# An antibody Fv against the OCT domain of Obg

Obg is a conserved bacterial GTPase, and the target here was its OCT domain from Fervidobacterium nodosum. The binding site was a helical stretch of mixed charged and hydrophobic residues, together with a neighboring loop and strand.

Target sequence: LVLPDRVDIKILKNDKGEFIVESEYIKSYLEKYKMEAKFMLEDVLDILQKNGLDEKLKKAGAKDGDTVWVEGVDFIFKE

Starting antibody: VH: QVQLVQSGAEVKKPGASVKVSCKASGYTFTDSLINWVRQAPRQGLEWMGMIDADGGNTRYAQKFKDRVTMTRDTSTSTVYMELSSLRSEDTAVYYCARDDIYQPFAPLDYWGQGTLVTVSS VL: DIVMTQTPLSLSVTPGQPASISCRSSESLVDRKGFNYLYWYLHKPGQPPQLLIYLASKRFSGVPDRFSGSGSGTDFTLKISRVEAEDVGVYYCMQARQYPLTFGGGTKVEIK

Here is the predicted structure of the unmutated complex.
């Protein structure tokens, strides 16, 4: 089962070696709800994780303790 | 070099209206929401509402919803806040402040310099 | 509306010494993933307010590492490890868990 265009996840790296998570779906989601619900970071991470975020980060070379950025928020990768 | 520059101080009589402007520069104006926050003398900060610079949709705090109107002009990258039926308790410094739609979890990241509105008879 | 309570109302600090400011909310600010929608702002004399800390503990761009935020749920702290003259001003906490956005009453920090 493949759902590639529903939730695109692109992994980039910055100059510090940190991972940047980008998704046009998430951008559209946040744009749609920007005037409604103020805080959807919990939902953003749920969506990304359901769509293979952890696997894509591992493929891009992320290891335990590496920094990952989602929508301007950093957190530590575990796994 | 995000910058929000507000219009100058105003002196108004009770019952009048005031319209304060906030001009944005250093970023793509339509990629933002603009909030308005005021501070009365010896009081805390009070959120009044916000406007989406793209499309012009608004959300107003319940306290102000019958008296406040926020608009924007994309051609000048400017937001306006109009407060009508002014009372002496509306004397305050009024600030605009930005939410970047690409950093939605760090709201009110850059603020204008403030506009003093004095309401006196 | 979520009520935000700051203490103390003012601090007078010897340069180079630490300062600590408390902020409490009437409702929990933490989400299912452990993020706290609590923010710290500094209003220096003659300048626009500036964002210092977002999501309770994260420093905004350009903010020195002597500023740190901590706390979760309803109880939050801003610490300045070594106060400098440039840190003088009024500090505000703010919650963005829900609308309306609400602020604490402010803590004035001075050099003695």
């Amino acid at each position: 089962l493949v759902l590639p265009d529903r939730v695109d996840i692109k992994i980039l790296k910055n100059d510090k070696g940190e991972f940047i998570v980008e998704s046009e779906y998430i951008k559209s989601y946040l744009e749609k709800y920007k005037m409604e619900a103020k805080f959807m970071l919990e939902d953003v991470l749920d969506i990304l994780q359901k769509n293979g975020l952890d696997e894509k980060l591992k493929k891009a070379g992320a290891k335990d303790g590496d920094t990952v950025w989602v929508e301007g928020v950093d957190f530590i990768f575990k796994e | 070099q995000v910058q929000l520059v507000q219009s100058g101080a105003e002196v108004k009589k009770p019952g009048a209206s005031v319209k304060v402007s906030c001009k944005a520069s250093g970023y793509t104006f339509t990629d933002s929401l603009i909030n308005w926050v005021r501070q009365a003398p010896r009081q805390g900060l009070e959120w009044m509402g916000m406007i989406d610079a793209d499309g012009g949709n608004t959300r107003y705090a319940q306290k102000f919803k019958d008296r406040v109107t926020m608009t924007r002009d994309t051609s000048t990258s400017t937001v306006y806040m109009e407060l009508s039926s002014l009372r002496s308790e509306d004397t305050a410094v009024y600030y605009c402040a930005r939410d970047d739609i690409y950093q939605p979890f760090a709201p009110l990241d850059y603020w204008g310099q403030g506009t003093l509105v004095t309401v006196s008879s | 509306d979520i009520v935000m309570t700051q203490t103390p109302l003012s601090l007078s600090v010897t340069p180079g010494q630490p300062a600590s400011i408390s902020c409490r909310s009437s409702e929990s600010l933490v989400d299912r993933k452990g993020f706290n929608y609590l923010y710290w702002y500094l209003h220096k004399p003659g300048q626009p307010p500036q964002l210092l800390i977002y999501l309770a503990s994260k420093r905004f761009s350009g903010v020195p590492d002597r500023f740190s935020g901590s706390g979760s749920g309803t109880d939050f702290t801003l610490k300045i490890s070594r106060v400098e003259a440039e840190d003088v001003g009024v500090y505000y906490c703010m919650q963005a868990r829900q609308y309306p956005l609400t602020f604490g009453g402010g803590t004035k920090v001075e050099i003695k």

All structures were generated by a model, and every effect on binding was predicted from them rather than measured. Numbering runs sequentially along each chain. Antibody residues are marked heavy or light, and unmarked residues belong to the target. Each design was built on and compared with the baseline, the best design up to that point.

## Heavy CDR3 and the surface around K38

The first design, heavy P104→K + heavy F105→I, was predicted to impair binding severely. Heavy F105 had rested against F39, M40, L41, E71 and V73, a largely hydrophobic patch suited to an aromatic ring, while heavy P104 had only grazed L30, K38 and E71. The model could not place the variant reliably. A smaller hydrophobic side chain, a looser loop or a positive charge near K38 might each have contributed.

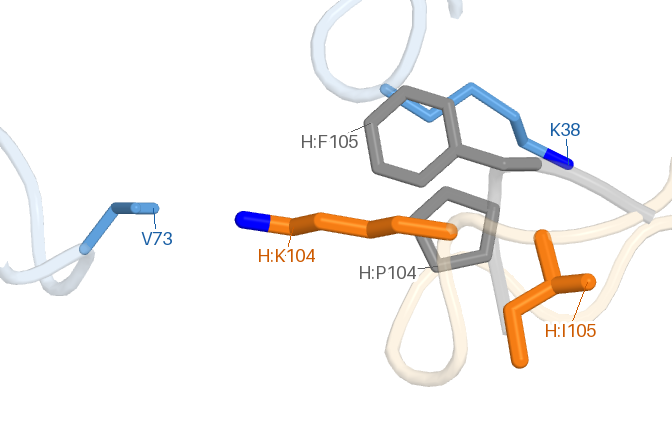
Heavy P104→K + heavy F105→I with K38 and V73, the old binder overlaid on the new pose; old side chains are gray, new ones orange and target residues blue. Throughout, dashed lines are the polar contacts of just the one model drawn; a bond that most other predictions lack is treated as absent in the text.

Heavy P104→E + light A96→M was computed to be strongly unfavorable. Light A96 had sat against K38, where methionine may have been too bulky, though again there was no trustworthy pose to inspect. Both designs so far had removed heavy P104, introducing opposite charges. Proline's restraint on the backbone may therefore have mattered, but neither design tested it alone.

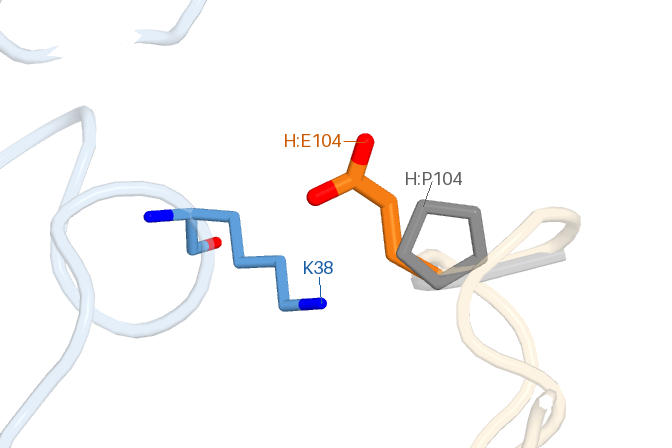
Heavy P104→E with K38, the old binder overlaid on the new pose.

## The light-chain loops and the helical face

With light K33→S + light F35→I + light Y37→W, the antibody was far less likely to bind, by the model. Light K33 had formed a salt bridge with D46 and a hydrogen bond with Q49, light F35 had covered L41 and L45, and light Y37 had brushed F39, L41 and E42. No dependable pose emerged. Serine probably lacked lysine's reach, and reshaping both aromatic positions may have spoiled the fit over the leucines.

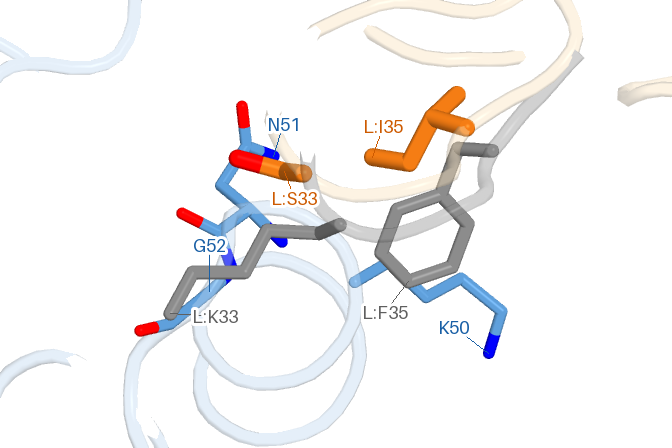
Light K33→S + light F35→I with K50, N51 and G52, the old binder overlaid on the new pose.

Heavy R59→Y + light D31→Y + light Y39→V was predicted to improve binding and became the baseline. Light Y31 lay against E42 as the aspartate had, but without pairing like charges. Heavy Y59 gave up arginine's hydrogen bond to the M35 backbone, and light position 39 had no persistent target contact before or after.

Elsewhere, heavy Y102 gained packing against K27 and a hydrogen bond to E31, and heavy Q103 met G72, while heavy F105 lost F39 and light K33 lost its bond to Q49. Charge relief or an indirect shift of the loops could have helped, but the substitutions' effects could not be separated.

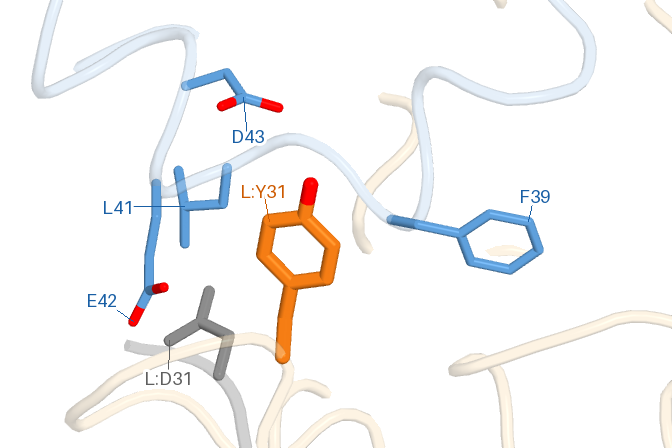
Light D31→Y with F39, L41, E42 and D43.

Next came light Y31→D + light K33→Y, computed to be highly unfavorable. Both positions had contacted E42, but the antibody now adopted a different pose. Light Y33 lay against Y25, Y29 and I47, while light D31 hydrogen-bonded to Y25 and sat near the like-charged D5. These contacts apparently made a poor replacement for the original arrangement.

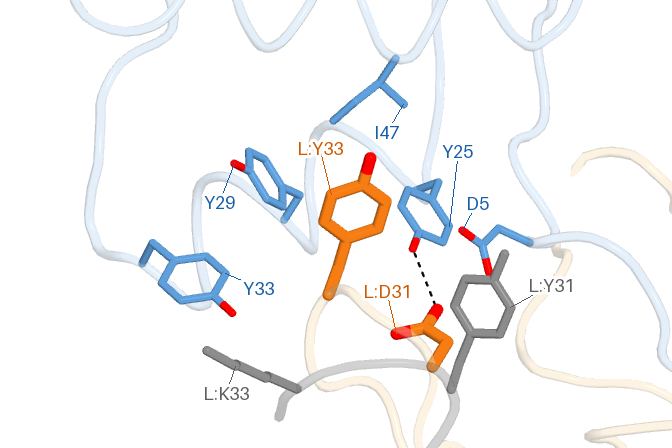
Light Y31→D + light K33→Y with target D5, Y25, Y29, Y33 and I47, the old binder overlaid on the new pose.

Light Y31→D + light Y99→F was predicted to improve binding slightly, and both substitutions were carried forward. Light F99 kept its ring against M35 and F39 but, lacking the hydroxyl, lost hydrogen bonds to K38 and the M35 backbone. Light K33 gained packing with L45 and D46 and recovered its bond to Q49, which may have offset the losses. Light D31 was back beside E42, casting doubt on charge relief as the reason for the earlier gain.

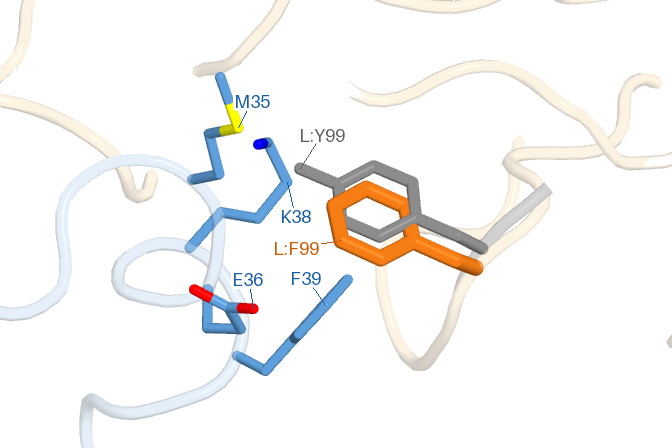
Light Y99→F with M35, E36, K38 and F39.

By the model, light K33→I + light A96→Y + light Q98→I made binding much less likely. Light I33 still touched E42 and L45, but its nonpolar side chain could not keep the salt bridge to D46 or the hydrogen bond to Q49. Light Y96 found no lasting contact, and light I98 only skimmed A37. Heavy D99 also lost its salt bridge to K38, so the cost plausibly came from polar contacts on both chains.

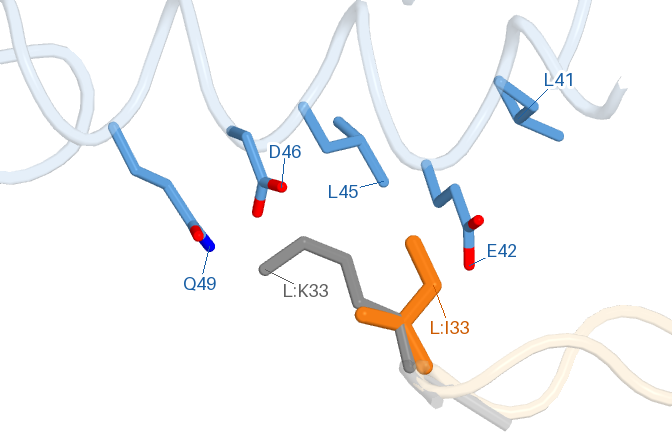
Light K33→I with L41, E42, L45, D46 and Q49.

## Heavy CDR2 and light CDR1, from M35 to Q49

Heavy N57→D + heavy Y59→R + heavy Q103→S left predicted binding about the same, so the baseline stayed. Heavy R59 formed a salt bridge with E36, where tyrosine had merely grazed M35. Heavy position 57 remained at the fringe of M35, and heavy S103 lost glutamine's faint contact with E71 and G72. Exposed salt bridges often yield little because water already accommodates both charges, which may have been the case here.

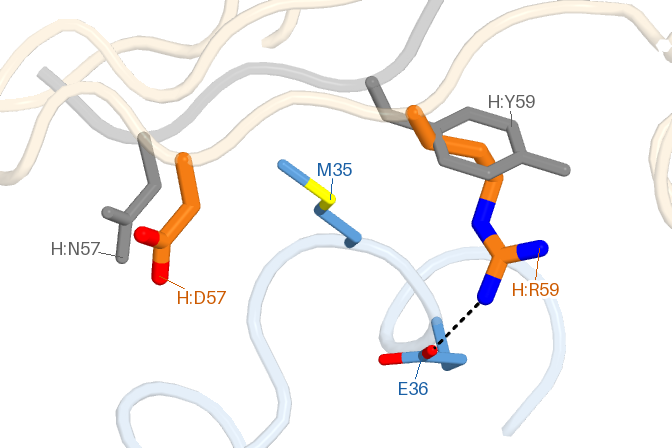
Heavy N57→D + heavy Y59→R with M35 and E36.

Light D31→Q + light F35→Y was computed to be roughly neutral and was not kept. Glutamine removed the like-charge pairing with E42 and hydrogen-bonded to the F39 backbone. Light Y35 retained phenylalanine's contacts with L41, L45 and F75 and added packing and a backbone hydrogen bond with E42. Meanwhile, light K33 lost its packing against L45 and D46, so gains and losses may have canceled.

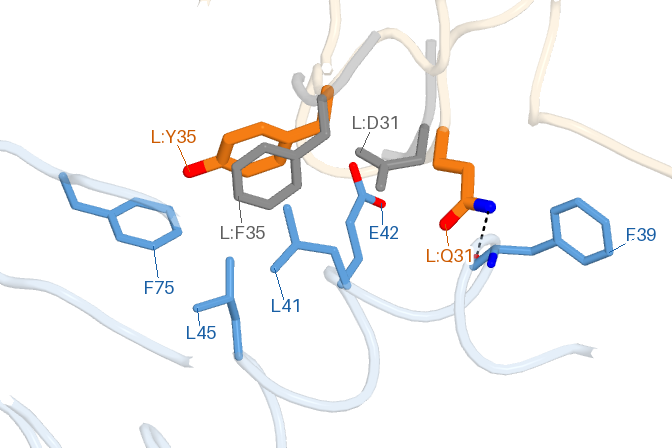
Light D31→Q + light F35→Y with F39, L41, E42, L45 and F75.

The design carrying heavy Y59→R + heavy Q103→K + heavy A106→I was about as likely to bind as the baseline, by the model, and was set aside. Heavy R59 again paired with E36, while neither heavy K103 nor heavy I106 engaged the target consistently. Once more, that salt bridge came with no clear net benefit.

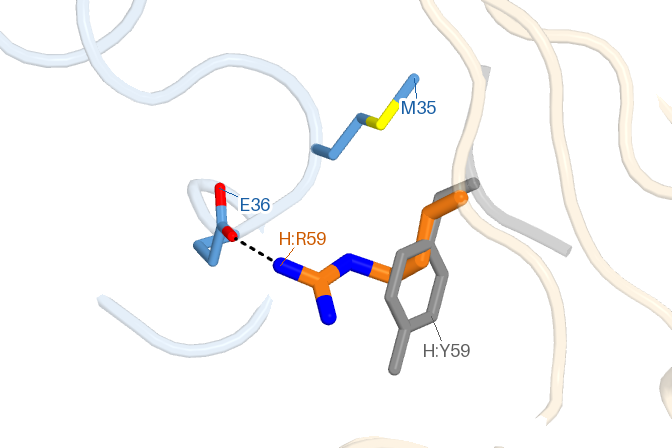
Heavy Y59→R with M35 and E36.

Heavy Y59→R + light K33→Y was computed to be favorable and became the new baseline. Heavy R59 bridged to E36. Light Y33 exchanged lysine's salt bridge for hydrogen bonds to the side chain and backbone of D46, and lay along E42, L45, D46 and Q49. A broad ring with a polar tip plausibly suited this partly hydrophobic, partly acidic surface.

The neutral designs containing heavy R59 pointed toward the tyrosine as a contributor. Yet light Y33 had accompanied a large predicted loss when heavy Y59 and light Y99 were present, so any benefit seemed to depend on the rest of the antibody.

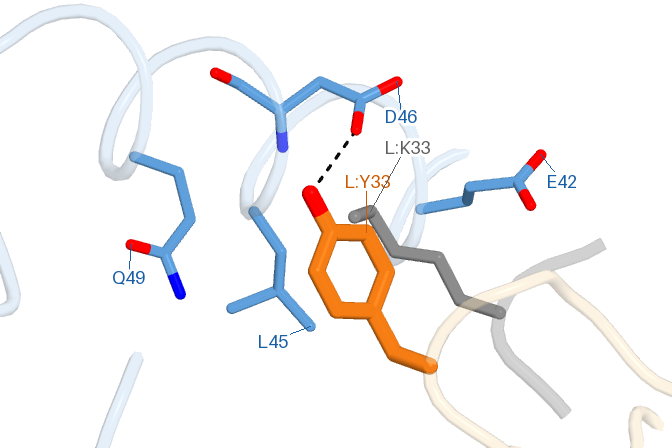
Light K33→Y with E42, L45, D46 and Q49.

Heavy N57→D + light F99→Y was predicted to make little difference to binding, and the baseline was retained. Heavy D57 stayed in marginal contact with M35. Light Y99 kept the packing against F39 and restored hydrogen bonds to K38 and the M35 backbone, while heavy M50 lost its packing with M35. Either ring thus appeared acceptable at light position 99.

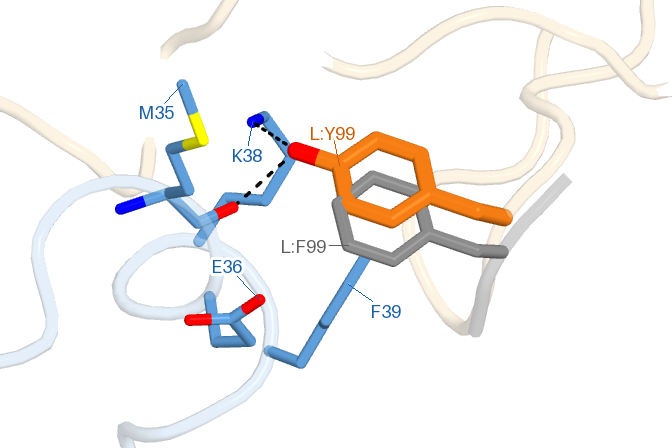
Light F99→Y with M35, E36, K38 and F39.

## Charged contacts at K34, E42 and D46

Heavy D52→V + heavy I101→E was predicted to impair binding sharply. Valine touched K34 and M35 but could not replace aspartate's salt bridge to K34. Heavy E101 formed its own bridge to that lysine, which isoleucine had only brushed, but both it and heavy D54 now sat near the negative E31. Heavy L33 also lost its packing against K34 and M35. Relocating the acidic partner may have brought repulsion and a poorer fit.

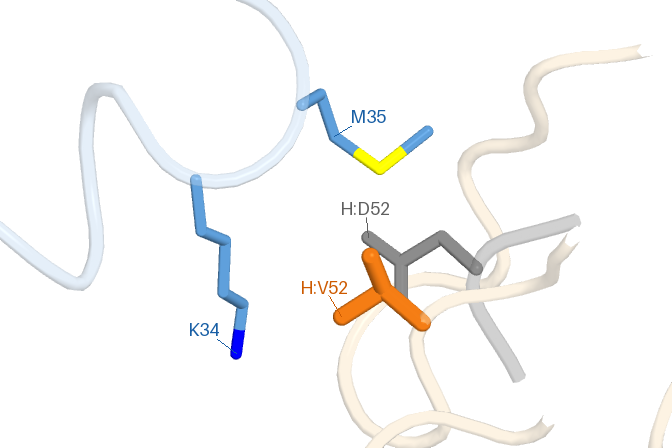
Heavy D52→V with K34 and M35.

For heavy L108→F + light R32→K, computed binding was essentially unchanged, and neither substitution was adopted. Heavy position 108 made no sustained target contact with either side chain. Light K32 lost arginine's salt bridge to E42 but kept the packing and backbone hydrogen bond there, along with the bridge to D46. Preserving the positive charge seemed to be enough.

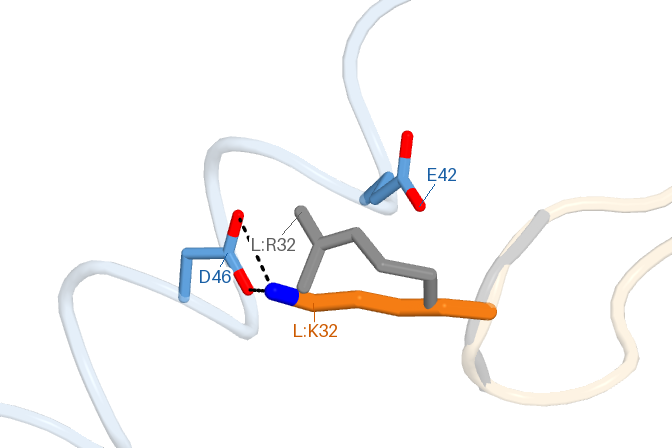
Light R32→K with E42 and D46.

## The whole interface

The best design was the baseline established by heavy Y59→R + light K33→Y, and it was predicted to bind far better than the starting antibody. Because heavy R59 and light D31 had both reverted, its net changes were light K33→Y + light Y39→V + light Y99→F.

Final antibody: VH: QVQLVQSGAEVKKPGASVKVSCKASGYTFTDSLINWVRQAPRQGLEWMGMIDADGGNTRYAQKFKDRVTMTRDTSTSTVYMELSSLRSEDTAVYYCARDDIYQPFAPLDYWGQGTLVTVSS VL: DIVMTQTPLSLSVTPGQPASISCRSSESLVDRYGFNYLVWYLHKPGQPPQLLIYLASKRFSGVPDRFSGSGSGTDFTLKISRVEAEDVGVYYCMQARQFPLTFGGGTKVEIK

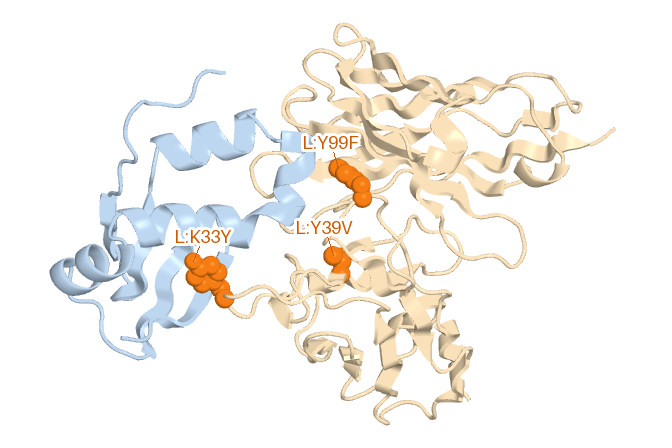
The final complex, with the target pale blue, the antibody pale orange and side chains that differ from the start as orange spheres.

The predictions favored aromatic cover for the target's hydrophobic center: heavy F105 over M40, L41 and V73, light F35 over L41, L45, V73 and F75, and light Y37 and light F99 against F39. Tyrosine was also tolerated at light positions 35 and 99. Along E42 to Q49, they favored a long side chain able to hydrogen-bond at light position 33, with tyrosine doing best in the company of heavy R59. Light V39 was carried along, though no direct contact explained its role.

Around that center, the favored designs matched charges: heavy D52 with K34, heavy D99 with K38, and arginine or lysine at light position 32 with D46. Extra polar contacts did not reliably add predicted affinity. The changes to avoid, each seen only in combination, were replacing heavy P104 or heavy F105, putting a bulky residue in place of light A96, using serine or isoleucine at light position 33, and moving the negative charge of heavy D52 toward E31.